Researcher: The target is a TIGR03618 family F420-dependent PPOX class oxidoreductase from a Dehalococcoidia bacterium.

Target sequence: MAELSEDARHLLEEPNLASFVTLMKDGTPHVTPTWVDHDGTHVLINTVVGHQKALNVERNKHVAVMVMDRSNGGRYVQVRGRVVEIIGGQVAFDSIEKLSQKYRGASYPRREGEERLMLKILPEHITGQGGGRGRGGSRWGQAS

Starting minibinder: DDDDDDDAFEAFLLDESVRRNFFRSALILLIEFSKSKKLKVNIEELKKEVQEGWDSFVKDPGYAQ

Predicted starting complex, target first:
Amino acid sequence: MAELSEDARHLLEEPNLASFVTLMKDGTPHVTPTWVDHDGTHVLINTVVGHQKALNVERNKHVAVMVMDRSNGGRYVQVRGRVVEIIGGQVAFDSIEKLSQKYRGASYPRREGEERLMLKILPEHITGQGGGRGRGGSRWGQAS
Amino acid sequence: DDDDDDDAFEAFLLDESVRRNFFRSALILLIEFSKSKKLKVNIEELKKEVQEGWDSFVKDPGYAQ
């Protein structure tokens, strides 16, 4: 189990685009840009019931996320981990609303019948540059 | 009259550096994650996956997630 450093949490709080990787049924990877958040311990990703990433994580909990500073490509964090909780309902909707405000500065226009899921990702391996230590002594970049 | 507020977020996504950073980071992540799971890597298929993910996202970023 790895912990998010303060610098990693800042990267996740800032409006930087994330890359989110999940596994298809045949074991090949699927990737999209996503908005991202955290709760201090978990990386938080929001998706829609029935979308490919939602189907993938229902089947296989192993995922990866990379967040790169939008203004400095040398500042980034890469997280490999597992989806440990999938939360729907009002919690998931509040999450996408918060993300919409963070990235667009506007409320999220929910489509009729749209059901949201908040994925809680527990980090297992963290690497990056400008960040702190990840699990078990991994270090990158400006550790000193 | 123009609605400049609607264009600000689209302008961010059209910034070539934003797209380039996503492509670089996504491809790196795909390769590293694939290696960690001992998956076969086909670079052209990975590039196609990244492009499709980007194209879908920029059309409707909130819903595409």

Modeller: Every structure and binding change here comes from a model's assessment of the interface, so all are computed rather than measured.

Researcher: What does F33L+E49D+F57R do to the binder?

Modeller: It ranks far worse. In the baseline, the starting design, F33 on helix 2 lies against target V21, L23, H62, V63, A64 and R80. On helix 3, E49 meets target H30, and F57 covers target L17 and P33. Losing both rings plausibly costs nonpolar contact, but the mutant cannot be placed reliably.

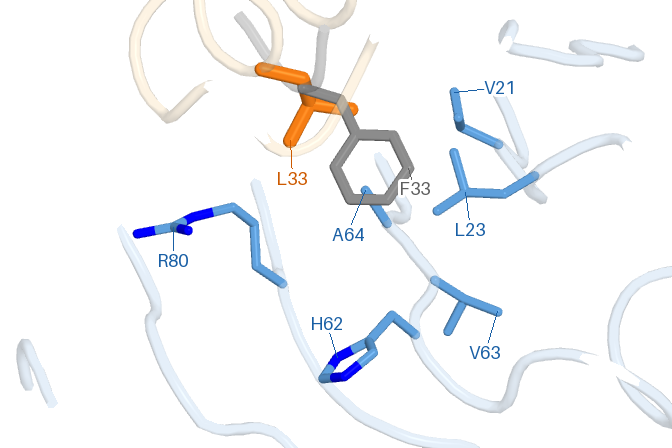
Binder F33L beside target V21, L23, H62 and R80, with the old side chain gray, the new one orange and target residues blue. In every panel, a dashed line is a polar contact in that particular model; a bond that most other predictions lack is treated as absent in the text.

Researcher: And F22V+L29V+L39N+G53F?

Modeller: Predicted affinity is far lower, and the binding mode is uncertain. On helix 2, F22 normally contacts target S19, T32 and P33, while L29 sits among target V21, A64, M66 and their neighbours. Valines may fall short there, and G53F adds bulk near target V31 to P33. L39N also makes a loop contact with target G27 polar.

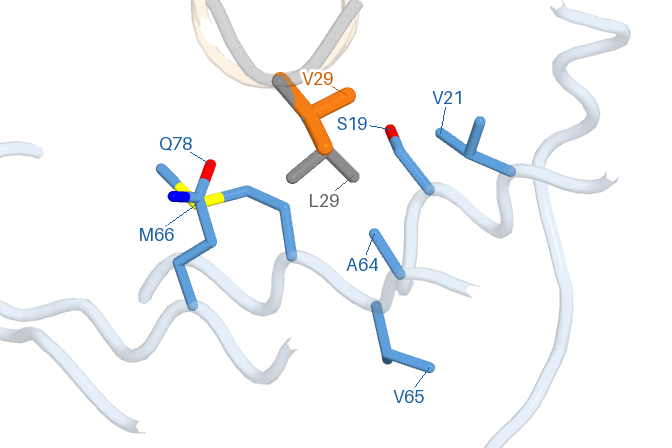
Binder L29V with target S19, V21, A64, V65, M66 and Q78.

Researcher: How does E32N+L39E+F57I fare?

Modeller: It ranks worse. Binder N32 gains a hydrogen bond to target Q78, but E39 lets go of target G27, and I57 trades target L17 for T32 while keeping P33. Binder Y63 also leaves target R111 and E114. The losses seem to outweigh the gains.

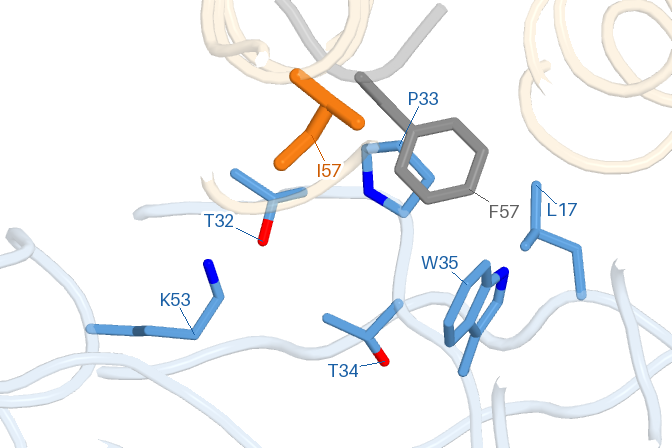
Binder F57I near target L17, T32, P33 and W35.

Researcher: What about F12H+L30G+E32D+F33I?

Modeller: It comes out far behind in the prediction, with no dependable placement. Baseline F12, on helix 1, rests against target L17 and R70, and L30 against target V21, P29 and V31. Glycine removes the latter side chain and tends to destabilize helices. Together with the missing F33 ring, that could undermine helix 2's grip.

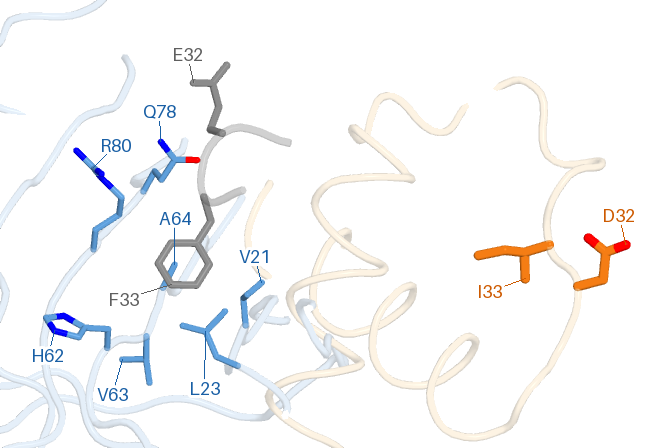
Binder F33I and E32D, overlaid on the earlier design's pose, near target V21, L23, Q78 and R80.

Researcher: And S25T+L29P+E49A+Y63W?

Modeller: The modelled interface deteriorates sharply, leaving no trustworthy pose. Proline lacks the backbone NH a helix needs, so L29P is a natural suspect. However, the design also alters S25, which hydrogen-bonds to target S19, and Y63, a tail residue against target V48, H51, R111 and E114.

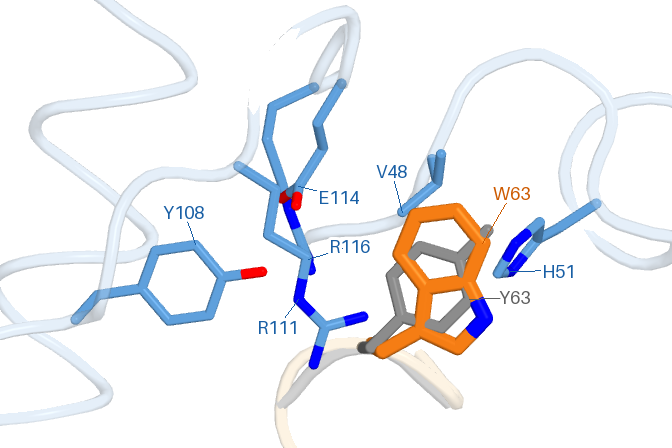
Binder Y63W among target V48, H51, R111 and E114.

Researcher: What comes of E32A+S34N+L46E?

Modeller: It is expected to hurt. These positions only graze the target, 32 at Q78 and the other two at P29. Yet binder L29 loses target A64 and V65, and L30 loses target V21, suggesting that peripheral mutations can shift the seating of helix 2.

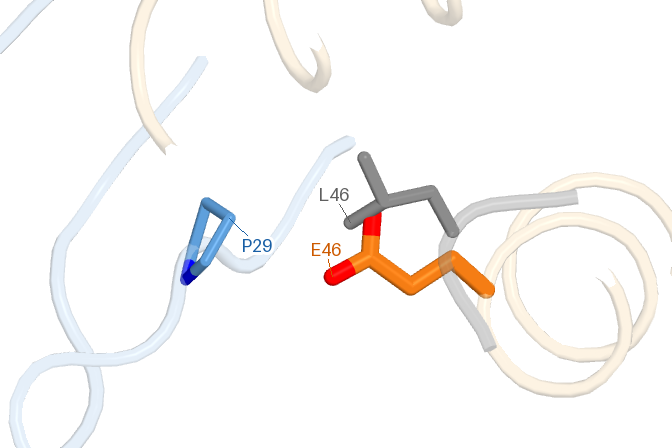
Binder L46E next to target P29.

Researcher: What about L39M alone?

Modeller: Predicted affinity is about the same, so the baseline stays. Methionine gives up leucine's contact with target G27 and finds no steady replacement. That loop contact appears dispensable.

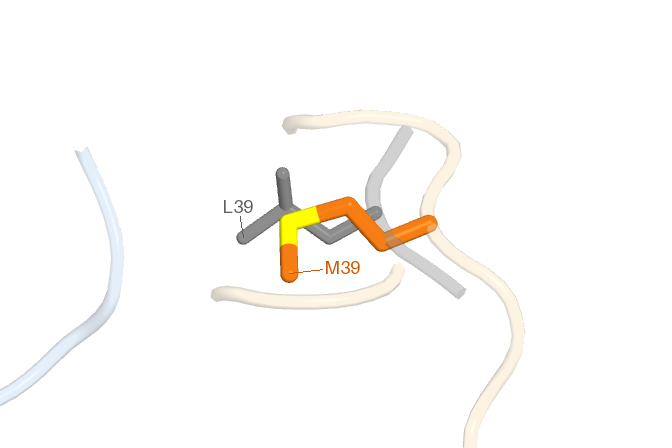
Binder L39M, with the old binder overlaid on the new pose and no target residue near enough to draw.

Researcher: And F22S+V50F+G62V?

Modeller: It ranks about level and is not kept. Binder S22 only brushes target L17 and S19, giving up the ring's contacts, while F50 stays marginal to target V31. In the tail, V62 exchanges a backbone hydrogen bond to target R116 for contact with target R104, Y108 and P109. That may offset the lost ring.

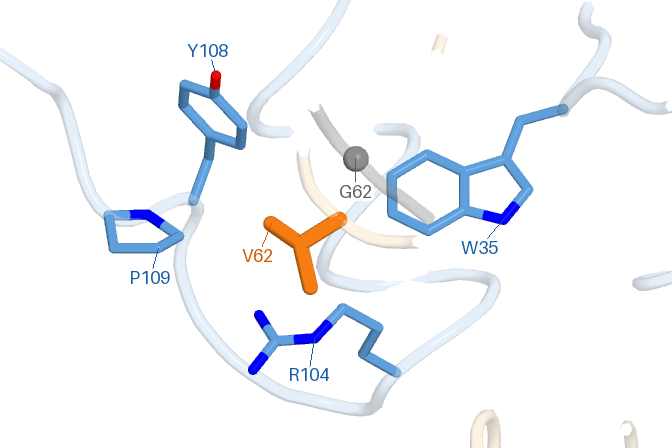
Binder G62V with target W35, R104, Y108 and P109.

Researcher: What does V41F do?

Modeller: It ranks better and becomes the baseline. Neither side chain at this loop position steadily touches the target, and binder L39 loses target G27, so the contacts don't explain the gain. An effect on the binder's own fold is conceivable.

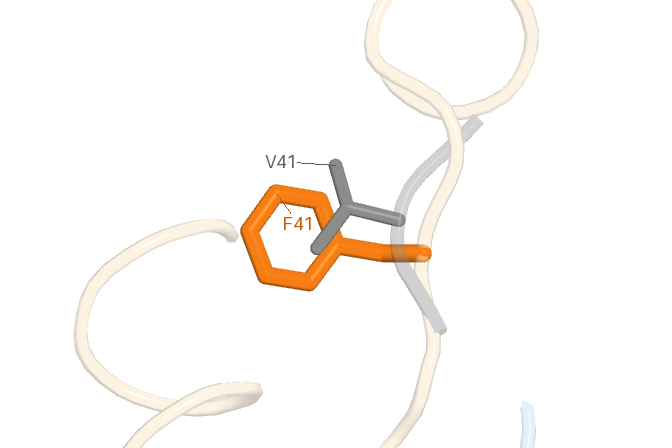
Binder V41F, with no target residue close enough to show.

Researcher: With F41 in place, how does L13I+L29Y+F33V fare?

Modeller: Predicted affinity drops a long way. Binder Y29 retains only target V21 and A64, V33 makes no lasting contact, and I13 loses a faint touch on target L17. Binder S36 and K37 also leave target R80 and H62. A bulkier residue at 29 and a smaller one at 33 may unseat that end of helix 2.

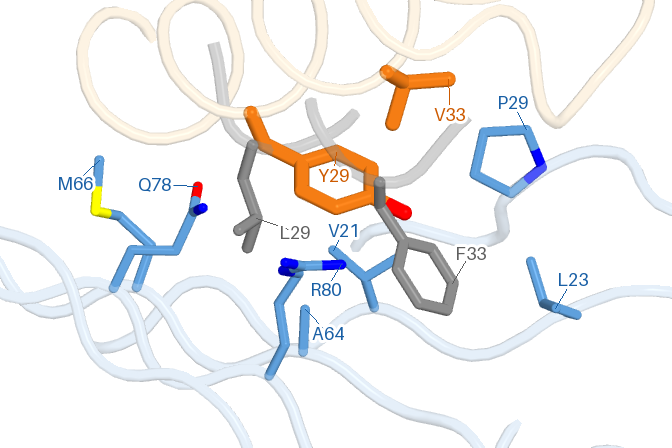
Binder L29Y and F33V near target V21, L23, A64, M66 and R80.

Researcher: And F22D by itself?

Modeller: The modelled interface deteriorates greatly. Aspartate touches target L17 but abandons target S19, T32 and P33. Since the F22S design holds level, losing the ring may not be the whole cause. Stripping water from a carboxylate with no charged partner probably costs too, although the serine design's other mutations blur the comparison.

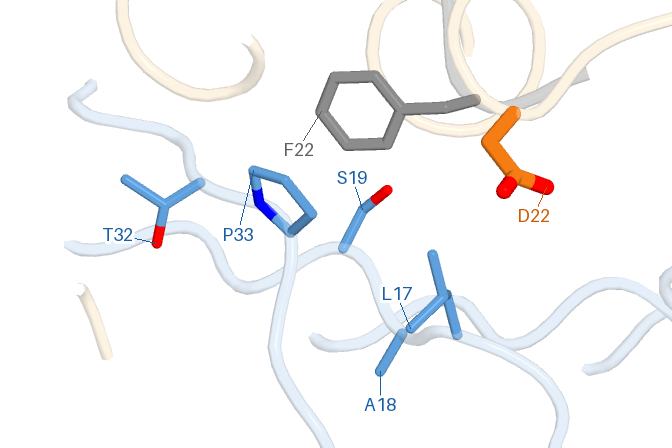
Binder F22D beside target L17, S19, T32 and P33.

Researcher: What about D2N+F22I+E32K+E49K?

Modeller: It comes out behind in the prediction. Binder I22 likewise reaches only target L17, K49 loses target H30, and N2 slips away from target P109. Although K32 hydrogen-bonds to target Q78, binder F33 loses target H62, V63 and R80. Poorer seating of helix 2 is a plausible cause.

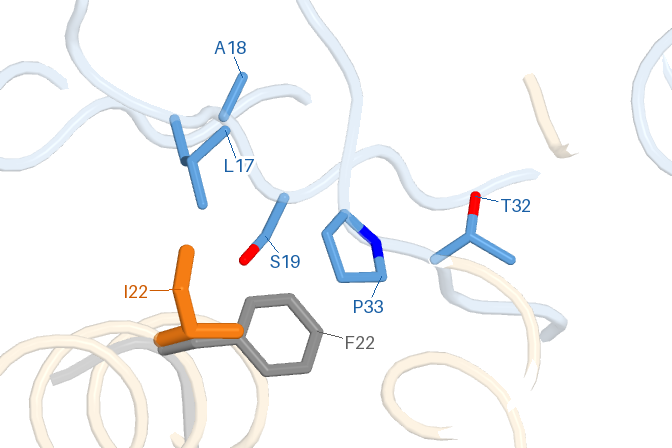
Binder F22I with target L17, S19, T32 and P33.

Researcher: And L29K+F33L+G62K?

Modeller: That ranks far worse. Binder K29 merely skims the largely nonpolar patch leucine occupies, and L33 keeps only target L23. In the tail, K62 reaches target P109 but brings its positive charge close to target R104. Lost packing and repulsion could both contribute.

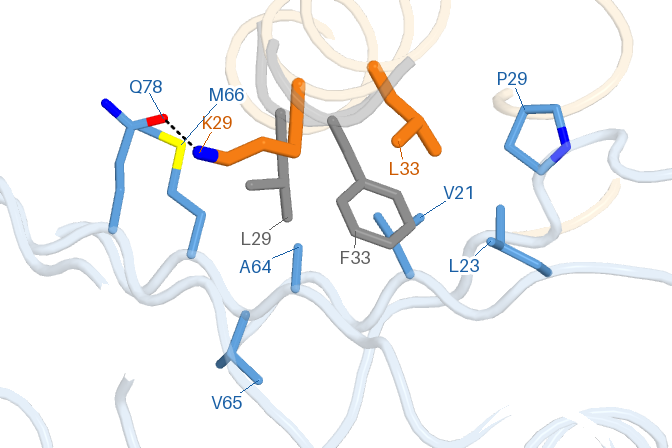
Binder L29K and F33L near target V21, L23, A64, M66 and Q78.

Researcher: How does A26L+E32F+S34D+P61A do?

Modeller: It is expected to hurt badly, and no reliable complex emerges. Baseline A26 lies near target S19 and V31, where leucine might not fit. E32F adds a ring beside target Q78, S34D a charge near target P29, and P61A loosens the tail. Their effects cannot be separated.

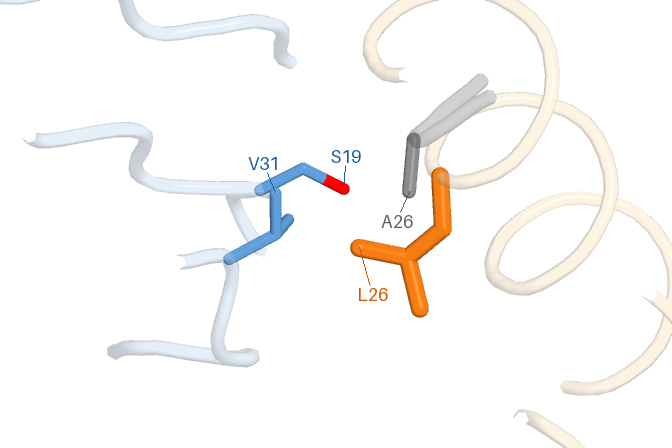
Binder A26L next to target S19 and V31.

Researcher: What happens with I28M+K37R+E49I?

Modeller: Predicted affinity is higher, and all three join the baseline. Where I28 only brushes target Q78, the longer, flexible M28 reaches target M66 and Y76. Binder I49 contacts target P29 instead of H30, and R37 stays against target H62. Added nonpolar contact is a likely reason, though no mutation is isolated.

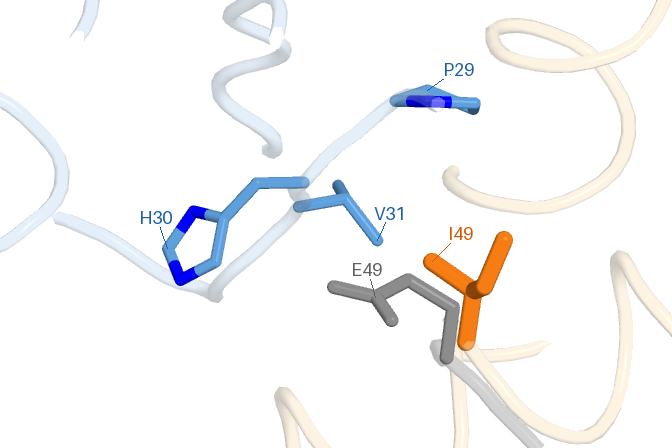
Binder E49I with target P29, H30 and V31.

Researcher: From there, what about F9N+F57Y+A64V+Q65Y?

Modeller: The prediction is essentially unchanged, so the baseline stands. Binder N9 loses target W35, and Y57 keeps target P33 but not L17. The tail rearranges: V64 hydrogen-bonds through its backbone to target T34 and W35, while Y65 lies against target W35, I96 and Y108. These gains may balance the losses.

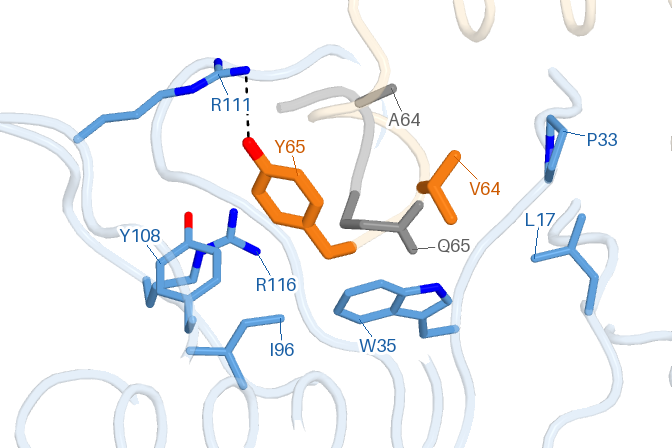
Binder Q65Y and A64V near target W35, I96, Y108 and R116.

Researcher: And F9Y+F12W+E32S+S36A?

Modeller: The modelled interface improves, making this the baseline. On helix 1, Y9 keeps target W35, adds a hydrogen bond to it and reaches target Y103 and R104. The larger W12 spans target L17 as well as R70. On helix 2, S32 hydrogen-bonds to target Q78, and A36 still meets target R80. Broader aromatic coverage may help, but the four share the credit, and a bond to Q78 also appears in designs that rank worse.

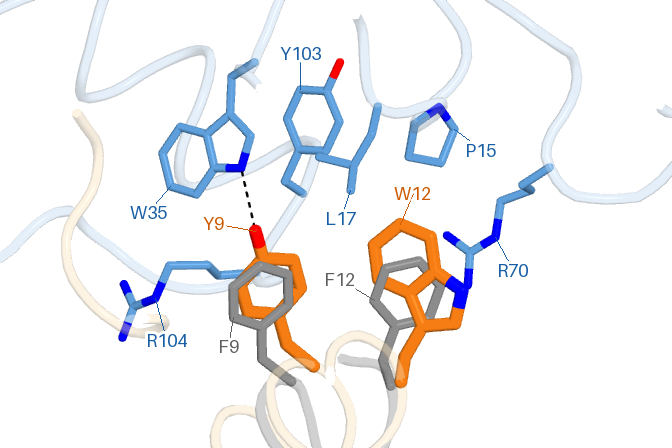
Binder F9Y and F12W with target L17, W35, R70, Y103 and R104.

Researcher: What does S25L+L30I+I49N+Y63N do?

Modeller: It falls far behind in the prediction. Binder L25 gains target Y76 but cannot keep serine's hydrogen bond to target S19, and I30 loses target V21. Binder N49 bonds to the backbone of target P29, and N63 to target R116, giving up the tyrosine's contacts with target H51, R111 and E114. The new bonds apparently fail to replace what is lost.

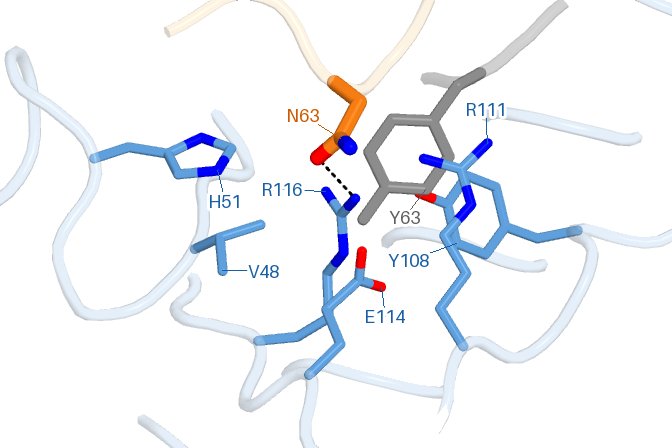
Binder Y63N, with the old binder overlaid on the new pose, near target H51, R111, E114 and R116.

Researcher: Which design is best overall?

Modeller: The one carrying F9Y+F12W+I28M+E32S+S36A+K37R+V41F+E49I. It ranks far better than the start, and its interface is predicted with confidence.

Its sequence is: DDDDDDDAYEAWLLDESVRRNFFRSALMLLISFSKARKLKFNIEELKKIVQEGWDSFVKDPGYAQ

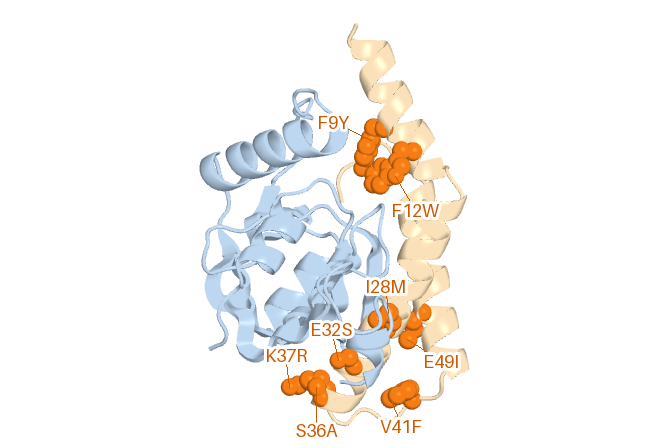
The final complex, with the target pale blue, the binder pale orange and side chains that differ from the start as orange spheres.

Researcher: What does this target want from a binder?

Modeller: The predictions favor a helix laid against the target's strands, with binder L29 by target V21, A64 and M66, L30 by target V21, P29 and V31, and F33 by target L23, H62 and R80. Every design replacing one of these ranks far worse, though always with other mutations present. They also favor keeping an aromatic at binder 22 over target T32 and P33, a small hydrogen-bonding S25 facing target S19, and a compact A26.

Around that core, the preferred designs have aromatics at binder 9 and 12 for target W35 and L17, and nonpolar side chains at 28 and 49 for target M66, Y76 and P29. Binder W54 and F57 cover target P33, and Y63 meets target H51, R111 and E114. F41 helps in the prediction without any steady target contact.

The predictions argue against aspartate at binder 22 and, less directly, against charge at 29, proline or glycine within the main binding helix, smaller side chains at 33, and trading well-seated bulk for an extra hydrogen bond.